Client: The target is a protein-disulfide reductase from Strongyloididae, possibly one domain of it, and the binder is a 92-residue miniprotein.
Target sequence: MNVQKLVNDVDLYRGEENEGKGSSILKGHVVGLYFSAGWCGPCRQFTPKLKRFYENVKKEGKKFEIIFISVDREKEDCFEYYEEKMGKWLMMDYNLDDAQSLKEQCSIQTIPSFKIVKSDGTIVVEDARSAVVDEGSDNPLALFEKWEQYAF
Starting binder sequence: QESPREQILRNILDGLEDMMTDENFRRFFKINEEDEQELRRLFERLRRNPEDREVWRELRELMDRRGIDFEAQVRDWAEGFDDDEEVLRFLR

Backbone model:
């Protein structure tokens, strides 16, 4: 199963709210895949930085969506982590088999992992995590516009 | 008594042990029962001697086989210490 099928052909959520099919809601957006878990110390350190970056970009009216892919132990842990720590971005329904499939297709070697993809699932930024940490605070729009150029 | 390097190595060890013994982490990276038994042995040896380079090399090899980026994880757990680059060299 490829990345396009896993994110475009399924329903995506903001918490418990179903936002519809990925193919509909992701159209025209720069899309980031965020592999994370609440039990993961480095994830808890990165998530607020990603949230700040996301909010700064969205404030400027940019079409940017982040899809949280949980590797939390249970669905309840996944929702608690999302609700307490994350921005109001998208998440996949909790499913560790789907998360495992995406891990393999994206060559995820550690968490947290943040990658920018095109609508066809092609990864255009392999290490967006470091970019957010290094560049995302000072110049969030400049960073986003680079990704926009790569994604389109 | 404990050197700064040893303190950082113990912090890395604690972080890796906590993460790699988590059931969801093991499932996500397909760490099987044999790997789990080996991890227990390696962590126990490192608790006794956190500067045992050979045991750290064995741990790196196991993580590499499962597609876990050893250096990325070590950097994440070493972040914030003054001598983290020295420890990263020690573990290379």
């Amino acid at each position: 199963m490829n990345v396009q099928k896993l994110v475009n052909d399924v329903d995506l959520y903001r918490g418990e709210e179903n936002e519809g099919k990925g193919s509909s809601i992701l159209k025209g957006h720069v899309v980031g895949l965020y592999f994370s878990a609440g039990w993961c110390g480095p994830c808890r350190q990165f998530t607020p930085k990603l949230k700040r970056f996301y909010e700064n970009v969205k404030k400027e009216g940019k079409k940017f969506e982040i899809i949280f892919i949980s590797v939390d132990r249970e669905k309840e842990d996944c929702f608690e982590y999302y609700e307490e720590k994350m921005g109001k971005w998208l998440m996949m329904d909790y499913n560790l088999d789907d998360a495992q499939s995406l891990k393999e297709q994206c060559s995820i070697q550690t968490i947290p992992s943040f990658k920018i993809v095109k609508s066809d699932g092609t990864i255009v930024v392999e290490d967006a995590r470091s970019a957010v940490v290094d560049e995302g605070s000072d110049n969030p729009l400049a960073l986003f516009e680079k990704w926009e150029q790569y994604a389109f | 008594q404990e050197s700064p390097r040893e303190q950082i190595l113990r912090n890395i060890l604690d972080g890796l042990e906590d993460m790699m013994t988590d059931e969801n982490f093991r499932r996500f990276f397909k760490i099987n029962e044999e790997d789990e038994q080996e991890l227990r042995r390696l962590f126990e040896r490192l608790r006794r001697n956190p500067e045992d380079r050979e045991v750290w090399r064995e741990l790196r090899e196991l993580m590499d086989r499962r597609g876990i980026d050893f250096e990325a994880q070590v950097r994440d757990w070493a972040e914030g210490f003054d001598d983290d680059e020295e420890v990263l060299r020690f573990l290379r």

Consultant: Every structure and every verdict on binding here is computed; none is measured.

Client: The first design carries D69S. Asp69 sits in a binder loop, where its backbone hydrogen-bonds with the backbone of target Gln109. Does D69S bring about stronger binding than that of the starting design?

Consultant: Yes, much stronger binding is predicted, so D69S is carried forward. Ser69 keeps the same backbone bond. Nearby, binder Asn24 now packs against target Trp39 and binder Ala72 against target Thr110. Losing a negative charge may help, but the contacts alone don't settle it.

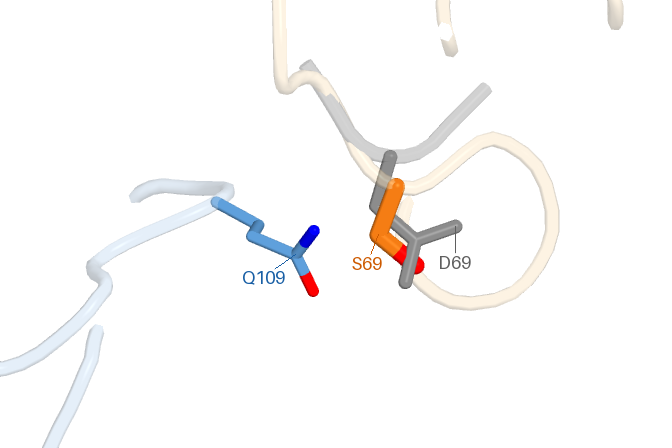
Close-up of D69S, with the old side chain gray, the new one orange and target Gln109 in blue. The close-ups each come from a single predicted structure, whose polar contacts are dashed; a bond that most other predictions lack is treated as absent in the text.

Client: Next is N24G, on helix 2 of the binder. Asn24 packs against target Trp39 and Arg73. True or false: N24G would cost the binder some of its binding to the target?

Consultant: False; it is predicted to gain a great deal, and N24G joins D69S in the best design so far. Gly24 makes only light contact with target Val71, Asp72, Arg73 and Leu96. Its neighbours do more: binder Asp22 hydrogen-bonds to Trp39, Arg27 packs on Leu96 and Phe28 reaches Phe35. Some contacts go, including a salt bridge from binder Glu79 to target Lys49. Perhaps the smaller residue lets the others settle closer.

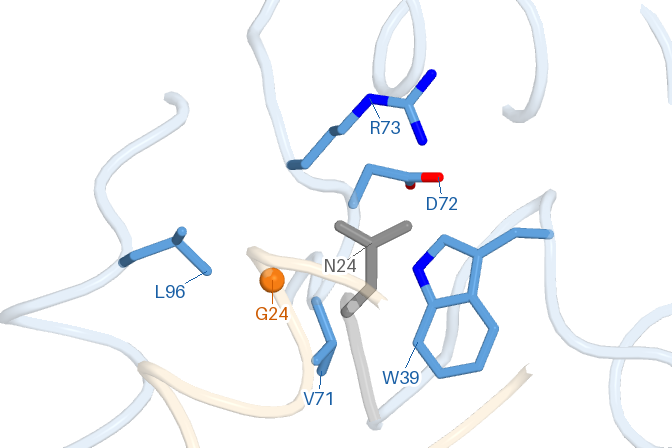
Close-up of N24G with target Trp39, Val71, Asp72, Arg73 and Leu96.

Client: The next design pairs G67A with S69Q, both in the loop before helix 5. Gly67 lies lightly against target Ile108 and Gln109, and Ser69 holds the backbone bond to Gln109. Should this pair be considered a gain-of-binding variant?

Consultant: No, predicted binding is about neutral, and the best design so far stays as it is. Ala67 sits as lightly as Gly67 did, and Gln69 keeps the backbone bond. That bond doesn't depend on the side chain, which may be why the swap is tolerated.

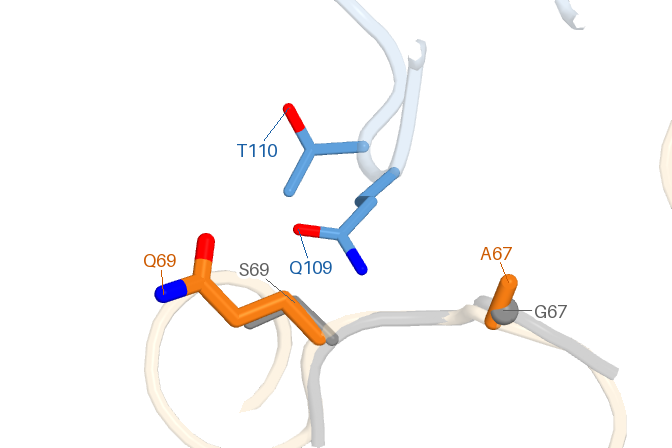
Close-up of S69Q and G67A with target Gln109 and Thr110.

Client: Now G24Q together with R27H, both on helix 2. Gly24 only grazes the target, while Arg27 packs on target Leu96. We are trying to decide which designs to keep, so should this one bind the target worse than the best design so far?

Consultant: Yes, far worse by prediction, so it is dropped. Gln24 packs on target Trp39 and Arg73, much as Asn24 did, but His27 gives up Leu96 for a light touch on Gln100. Binder Asp22 also loses its hydrogen bond to Trp39. Renewed bulk at 24 may be part of the trouble, though the two mutations can't be separated here.

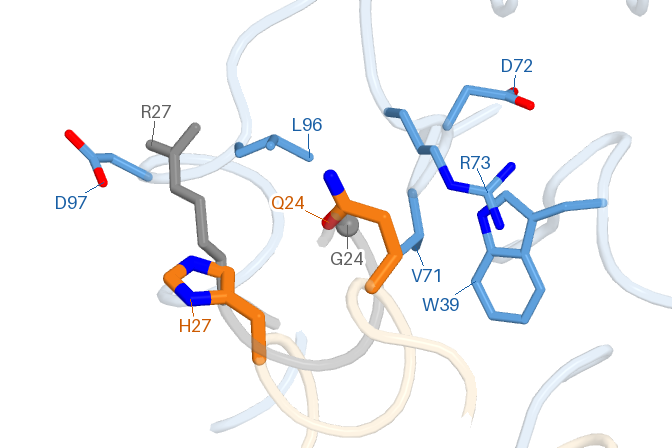
Close-up of G24Q and R27H with target Trp39, Val71, Asp72, Arg73, Leu96 and Asp97.

Client: F29L is next. Phe29, on helix 2, packs against target Lys103 and Gln109. Does F29L bring about stronger binding than that of the best design so far?

Consultant: No, binding is predicted to weaken severely. Leu29 still packs on Lys103 but no longer on Gln109, and binder Ala72 loses target Thr110. A smaller side chain without an aromatic ring probably covers too little of this surface.

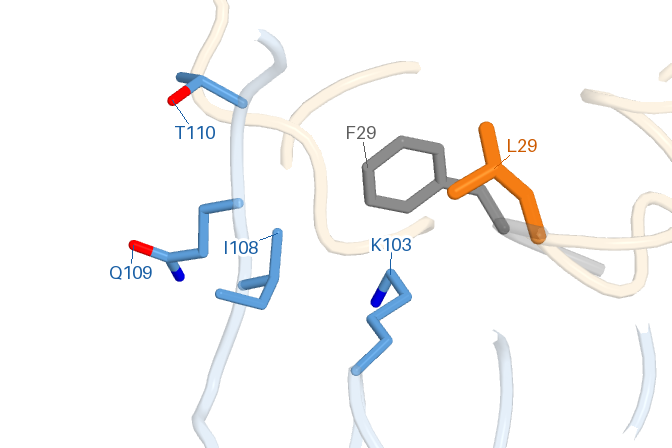
Close-up of F29L with target Lys103, Ile108, Gln109 and Thr110.

Client: What about F81Y? Phe81 is in a binder loop and has no lasting contact with the target. True or false: F81Y would cost the binder some of its binding?

Consultant: False; predicted binding is retained at about the same level, with no gain to carry forward. Tyr81 doesn't meet the target either, which probably explains why the added hydroxyl matters so little.

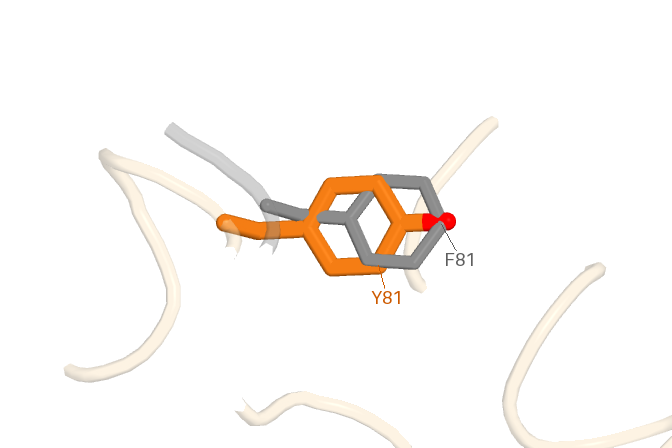
Close-up of F81Y, where no target residue is close enough to be drawn.

Client: The next design combines M19Y and F28M. Met19, on helix 1, packs on target Trp39. Phe28, on helix 2, packs among target Phe35, Val71, Ala99, Gln100, Lys103 and Ile108. Is this a gain-of-binding variant?

Consultant: No, it is predicted to lose much of its binding. Tyr19 actually adds contacts, packing on Trp39, Cys40 and Ile111 and hydrogen-bonding to the backbone of Ile111. Met28 keeps only Val71 and Lys103 from the old set and adds Ile111. The loss of aromatic bulk at 28 is a plausible cause, but the pair leaves each mutation's share unknown.

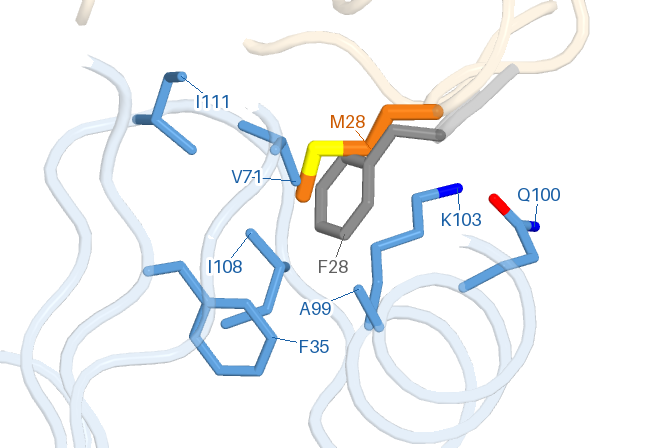
Close-up of F28M with target Phe35, Val71, Ala99, Gln100, Lys103, Ile108 and Ile111.

Client: Here is F28L with Q73L. Phe28 has the broad set of contacts just described, and Gln73, on helix 5, hydrogen-bonds to target Thr110. Should we expect this design to bind worse than the best design so far?

Consultant: Yes, worse, according to the prediction. Leu28 packs only on target Val71 and Lys103, while Leu73 trades its hydrogen bond for packing on Thr110. The smaller residue at 28 may leave the pocket underfilled, though Q73L could contribute too.

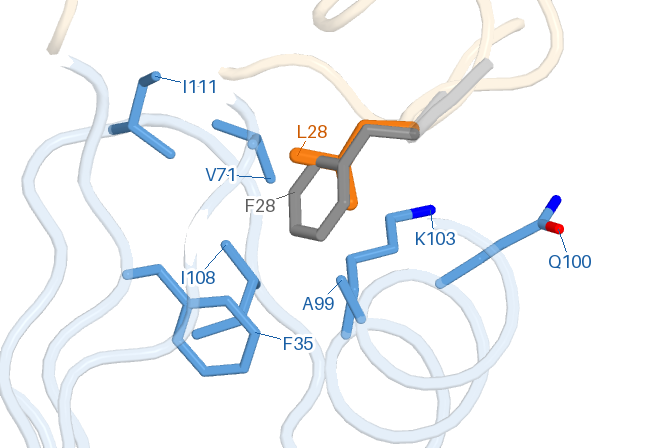
Close-up of F28L with target Phe35, Val71, Ala99, Gln100, Lys103, Ile108 and Ile111.

Client: Back to position 29, this time with F29D. Phe29 still packs on target Lys103 and Gln109. Does F29D give stronger binding than the best design so far?

Consultant: No, binding is predicted to be far weaker, and the model can't place the binder reliably, so no new contacts can be read. Asp29 is small and charged where an aromatic ring was. Even with a positively charged lysine nearby, that seems a poor exchange.

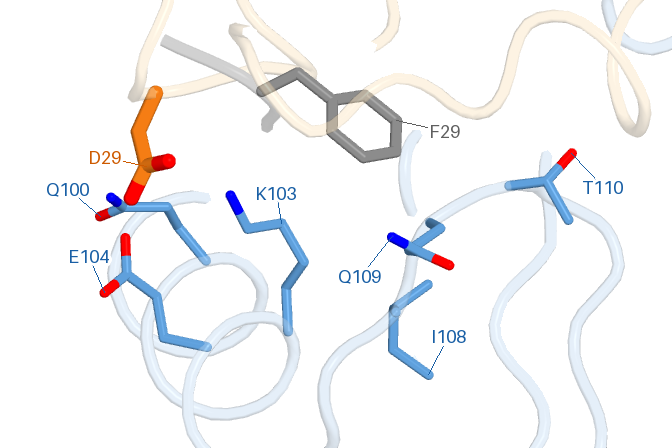
Close-up of F29D, laid onto the earlier design's pose, with target Gln100, Lys103, Glu104, Ile108, Gln109 and Thr110.

Client: M19P changes the helix 1 residue that packs on target Trp39. True or false: M19P would cost the binder some of its binding?

Consultant: True, a large loss is predicted, and the docked arrangement is too uncertain to interpret. Proline fits poorly within most helices and lacks methionine's long, flexible side chain, so both the helix and the cover over Trp39 may suffer.

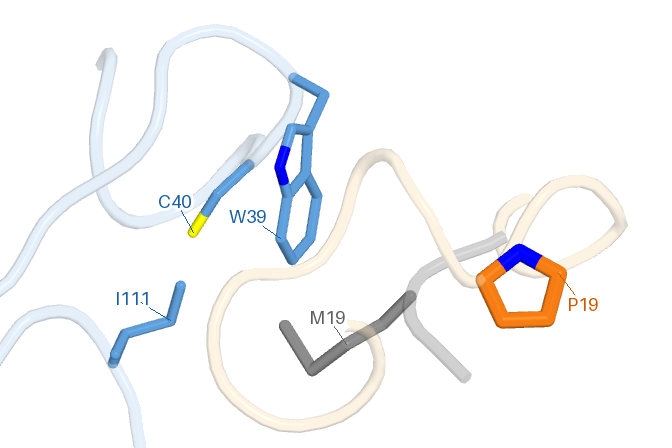
Close-up of M19P, laid onto the earlier design's pose, with target Trp39, Cys40 and Ile111.

Client: R27Y tests the helix 2 arginine that packs on target Leu96. Should R27Y be considered a gain-of-binding variant?

Consultant: No, it is predicted to lose binding. Yet Tyr27 keeps Leu96, hydrogen-bonds to target Asp97 and makes a backbone hydrogen bond to Gln100. The contacts therefore don't explain the drop; the missing positive charge is one possibility.

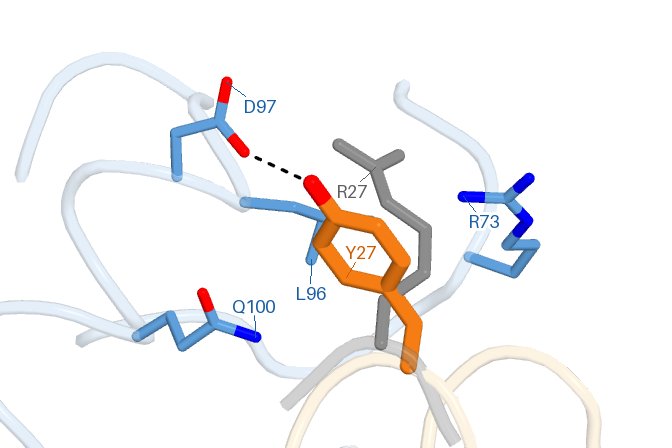
Close-up of R27Y with target Arg73, Leu96, Asp97 and Gln100.

Client: F28Q puts a polar side chain where Phe28 packs among target Phe35, Val71, Ala99, Gln100, Lys103 and Ile108. Should this one bind worse than the best design so far?

Consultant: Yes, far worse in the prediction, with no dependable placement on the target. Glutamine is polar and has no ring, which probably suits this largely greasy pocket badly.

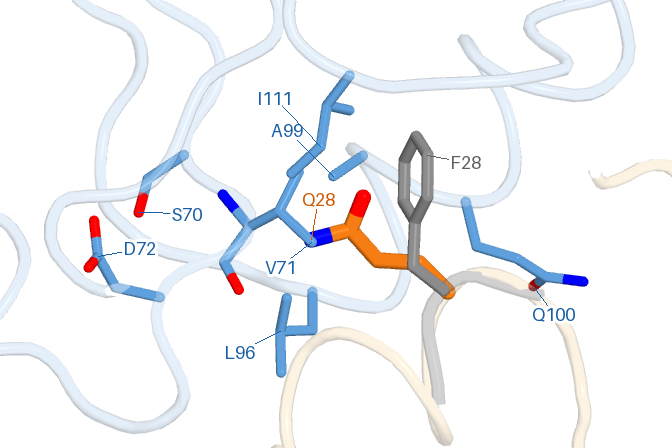
Close-up of F28Q, laid onto the earlier design's pose, with target Ser70, Val71, Asp72, Leu96, Ala99, Gln100 and Ile111.

Client: F28Y keeps the ring at that same position and adds only a hydroxyl. Does it bring about stronger binding than the best design so far?

Consultant: No, predicted binding weakens greatly, and again the pose is too doubtful for contacts to be trusted. The likely problem is the polar hydroxyl, which may have no comfortable place among the greasy residues.

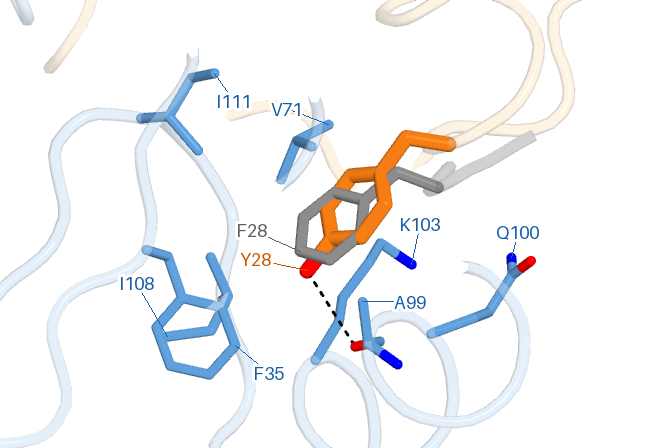
Close-up of F28Y with target Phe35, Val71, Ala99, Gln100, Lys103, Ile108 and Ile111.

Client: E23Q is on helix 2, where Glu23 packs against target Arg73. True or false: E23Q would cost the binder some of its binding?

Consultant: False; binding is predicted to hold at about the same level, so the best design so far is unchanged. Gln23 still packs on Arg73. The two side chains are close in size, and the negative charge seems to add little here.

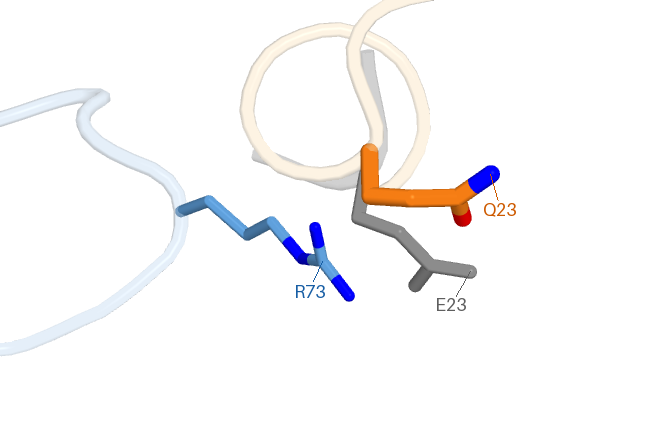
Close-up of E23Q with target Arg73.

Client: F29Y keeps an aromatic ring where Phe29 packs on target Lys103 and Gln109. Is it a gain-of-binding variant?

Consultant: No, a large loss of binding is predicted. Tyr29 still packs on Lys103 and hydrogen-bonds to the backbone of target Ile108 and Thr110, but its packing on Gln109 is gone. The new bonds evidently don't make up for the change; the extra polar group may disturb a close fit.

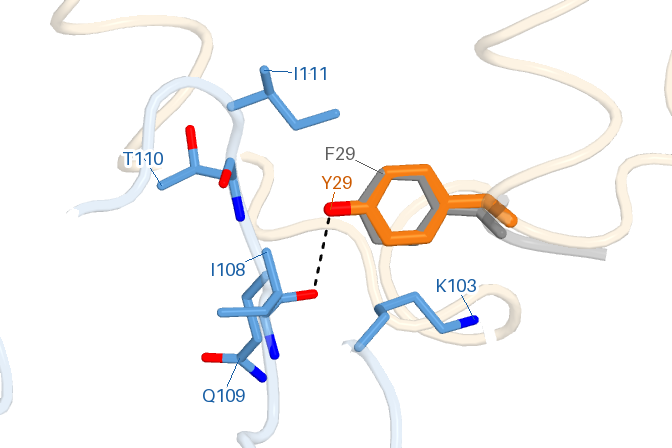
Close-up of F29Y with target Lys103, Ile108, Gln109, Thr110 and Ile111.

Client: M20E is on helix 1, and Met20 has no lasting contact with the target. Should the M20E design bind worse than the best design so far?

Consultant: Yes, far worse by prediction, and the model no longer settles on how the binder docks. Target contacts can't explain this, since Met20 had none. Perhaps the greasy side chain supports the binder's own fold, where a charge would be unwelcome.

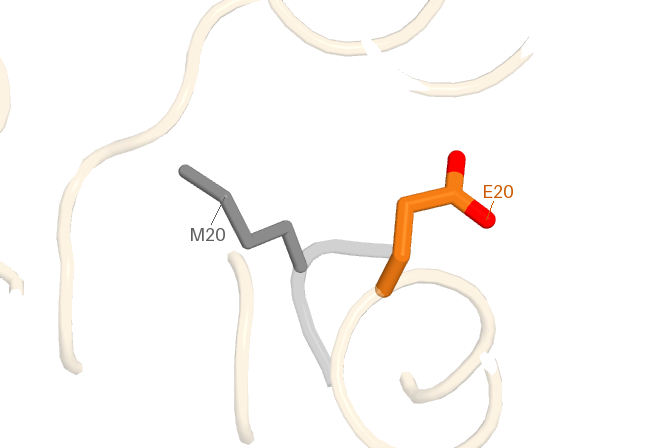
Close-up of M20E, where no target residue is close enough to be drawn.

Client: The next design joins K30D and Q73L. Lys30, in a loop, packs on target Gln100 and forms a salt bridge with target Glu104. Gln73 hydrogen-bonds to target Thr110. Does the pair bring about stronger binding than the best design so far?

Consultant: Yes, stronger binding is predicted, and both mutations are carried forward with D69S and N24G. Asp30 merely grazes Gln100, and Leu73 lies lightly against Thr110 and Ile111, so a salt bridge and a hydrogen bond are gone. Elsewhere, binder Phe28 gains a backbone hydrogen bond to Lys103, Phe29 packs on Thr110 and Trp77 on Gly41. Those gains may outweigh the losses, but neither mutation can claim the credit. Q73L was also in the weaker F28L design, which makes F28L the likelier culprit there.

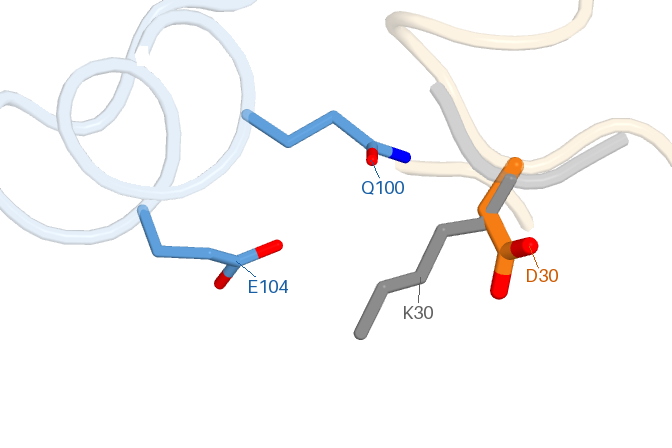
Close-up of K30D with target Gln100 and Glu104.

Client: F29L comes up again, now on this newer background, where Phe29 packs on target Lys103, Gln109 and Thr110. True or false: F29L would cost the binder some of its binding?

Consultant: True, and the predicted loss is large, as it was on the earlier background. This time the model offers no trustworthy pose. Leucine's smaller, ringless side chain again looks like a poor substitute.

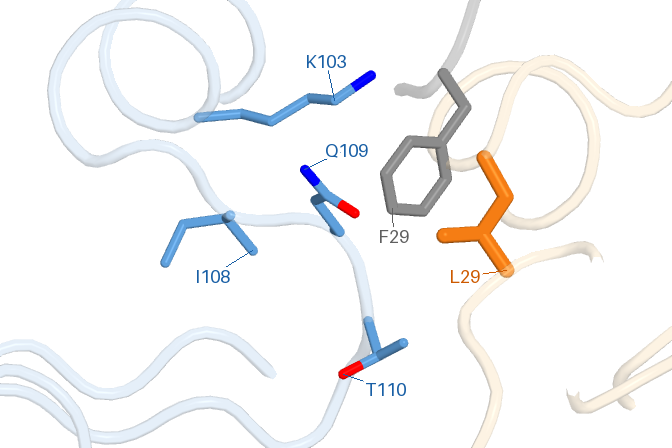
Close-up of F29L with target Lys103, Ile108, Gln109 and Thr110.

Client: Which design stands as the best overall?

Consultant: The one carrying D69S, N24G, K30D and Q73L, which is predicted to bind far better than the starting design.
Final binder sequence: QESPREQILRNILDGLEDMMTDEGFRRFFDINEEDEQELRRLFERLRRNPEDREVWRELRELMDRRGISFEALVRDWAEGFDDDEEVLRFLR

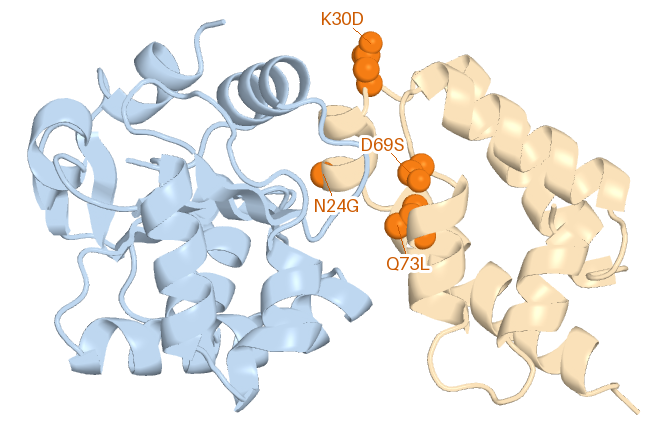
The whole final complex, with the target pale blue, the binder pale orange and the side chains that differ from the start as orange spheres.

Client: So what does this target want from a binder?

Consultant: The predictions favor a greasy, aromatic core on helix 2. Position 28 wants phenylalanine, set among target Phe35, Val71, Ala99, Lys103 and Ile108. Tyrosine and glutamine fare badly there, and leucine and methionine do too, though only in paired designs. Position 29 also wants phenylalanine, against Lys103, Gln109 and Thr110; leucine, tyrosine and aspartate all lose heavily.

Around target Trp39, binder Met19, Asp22 and Phe25 provide cover. Proline at 19 is best avoided, while tyrosine there remains unresolved. Position 24 favors glycine over asparagine, and glutamine looks doubtful. Arginine at 27 is preferred to tyrosine, and probably to histidine.

At the other edge, Asp76 forms a salt bridge with target Arg129 and Trp77 packs on Gly41 and Pro42, though neither has been varied. Position 69 mainly supplies its backbone to Gln109: serine is favored over aspartate, and glutamine appears tolerated. Asp30 and Leu73 are favored as a pair, with their separate effects unknown. Finally, a residue that never meets the target can still matter, as a charge at position 20 suggests.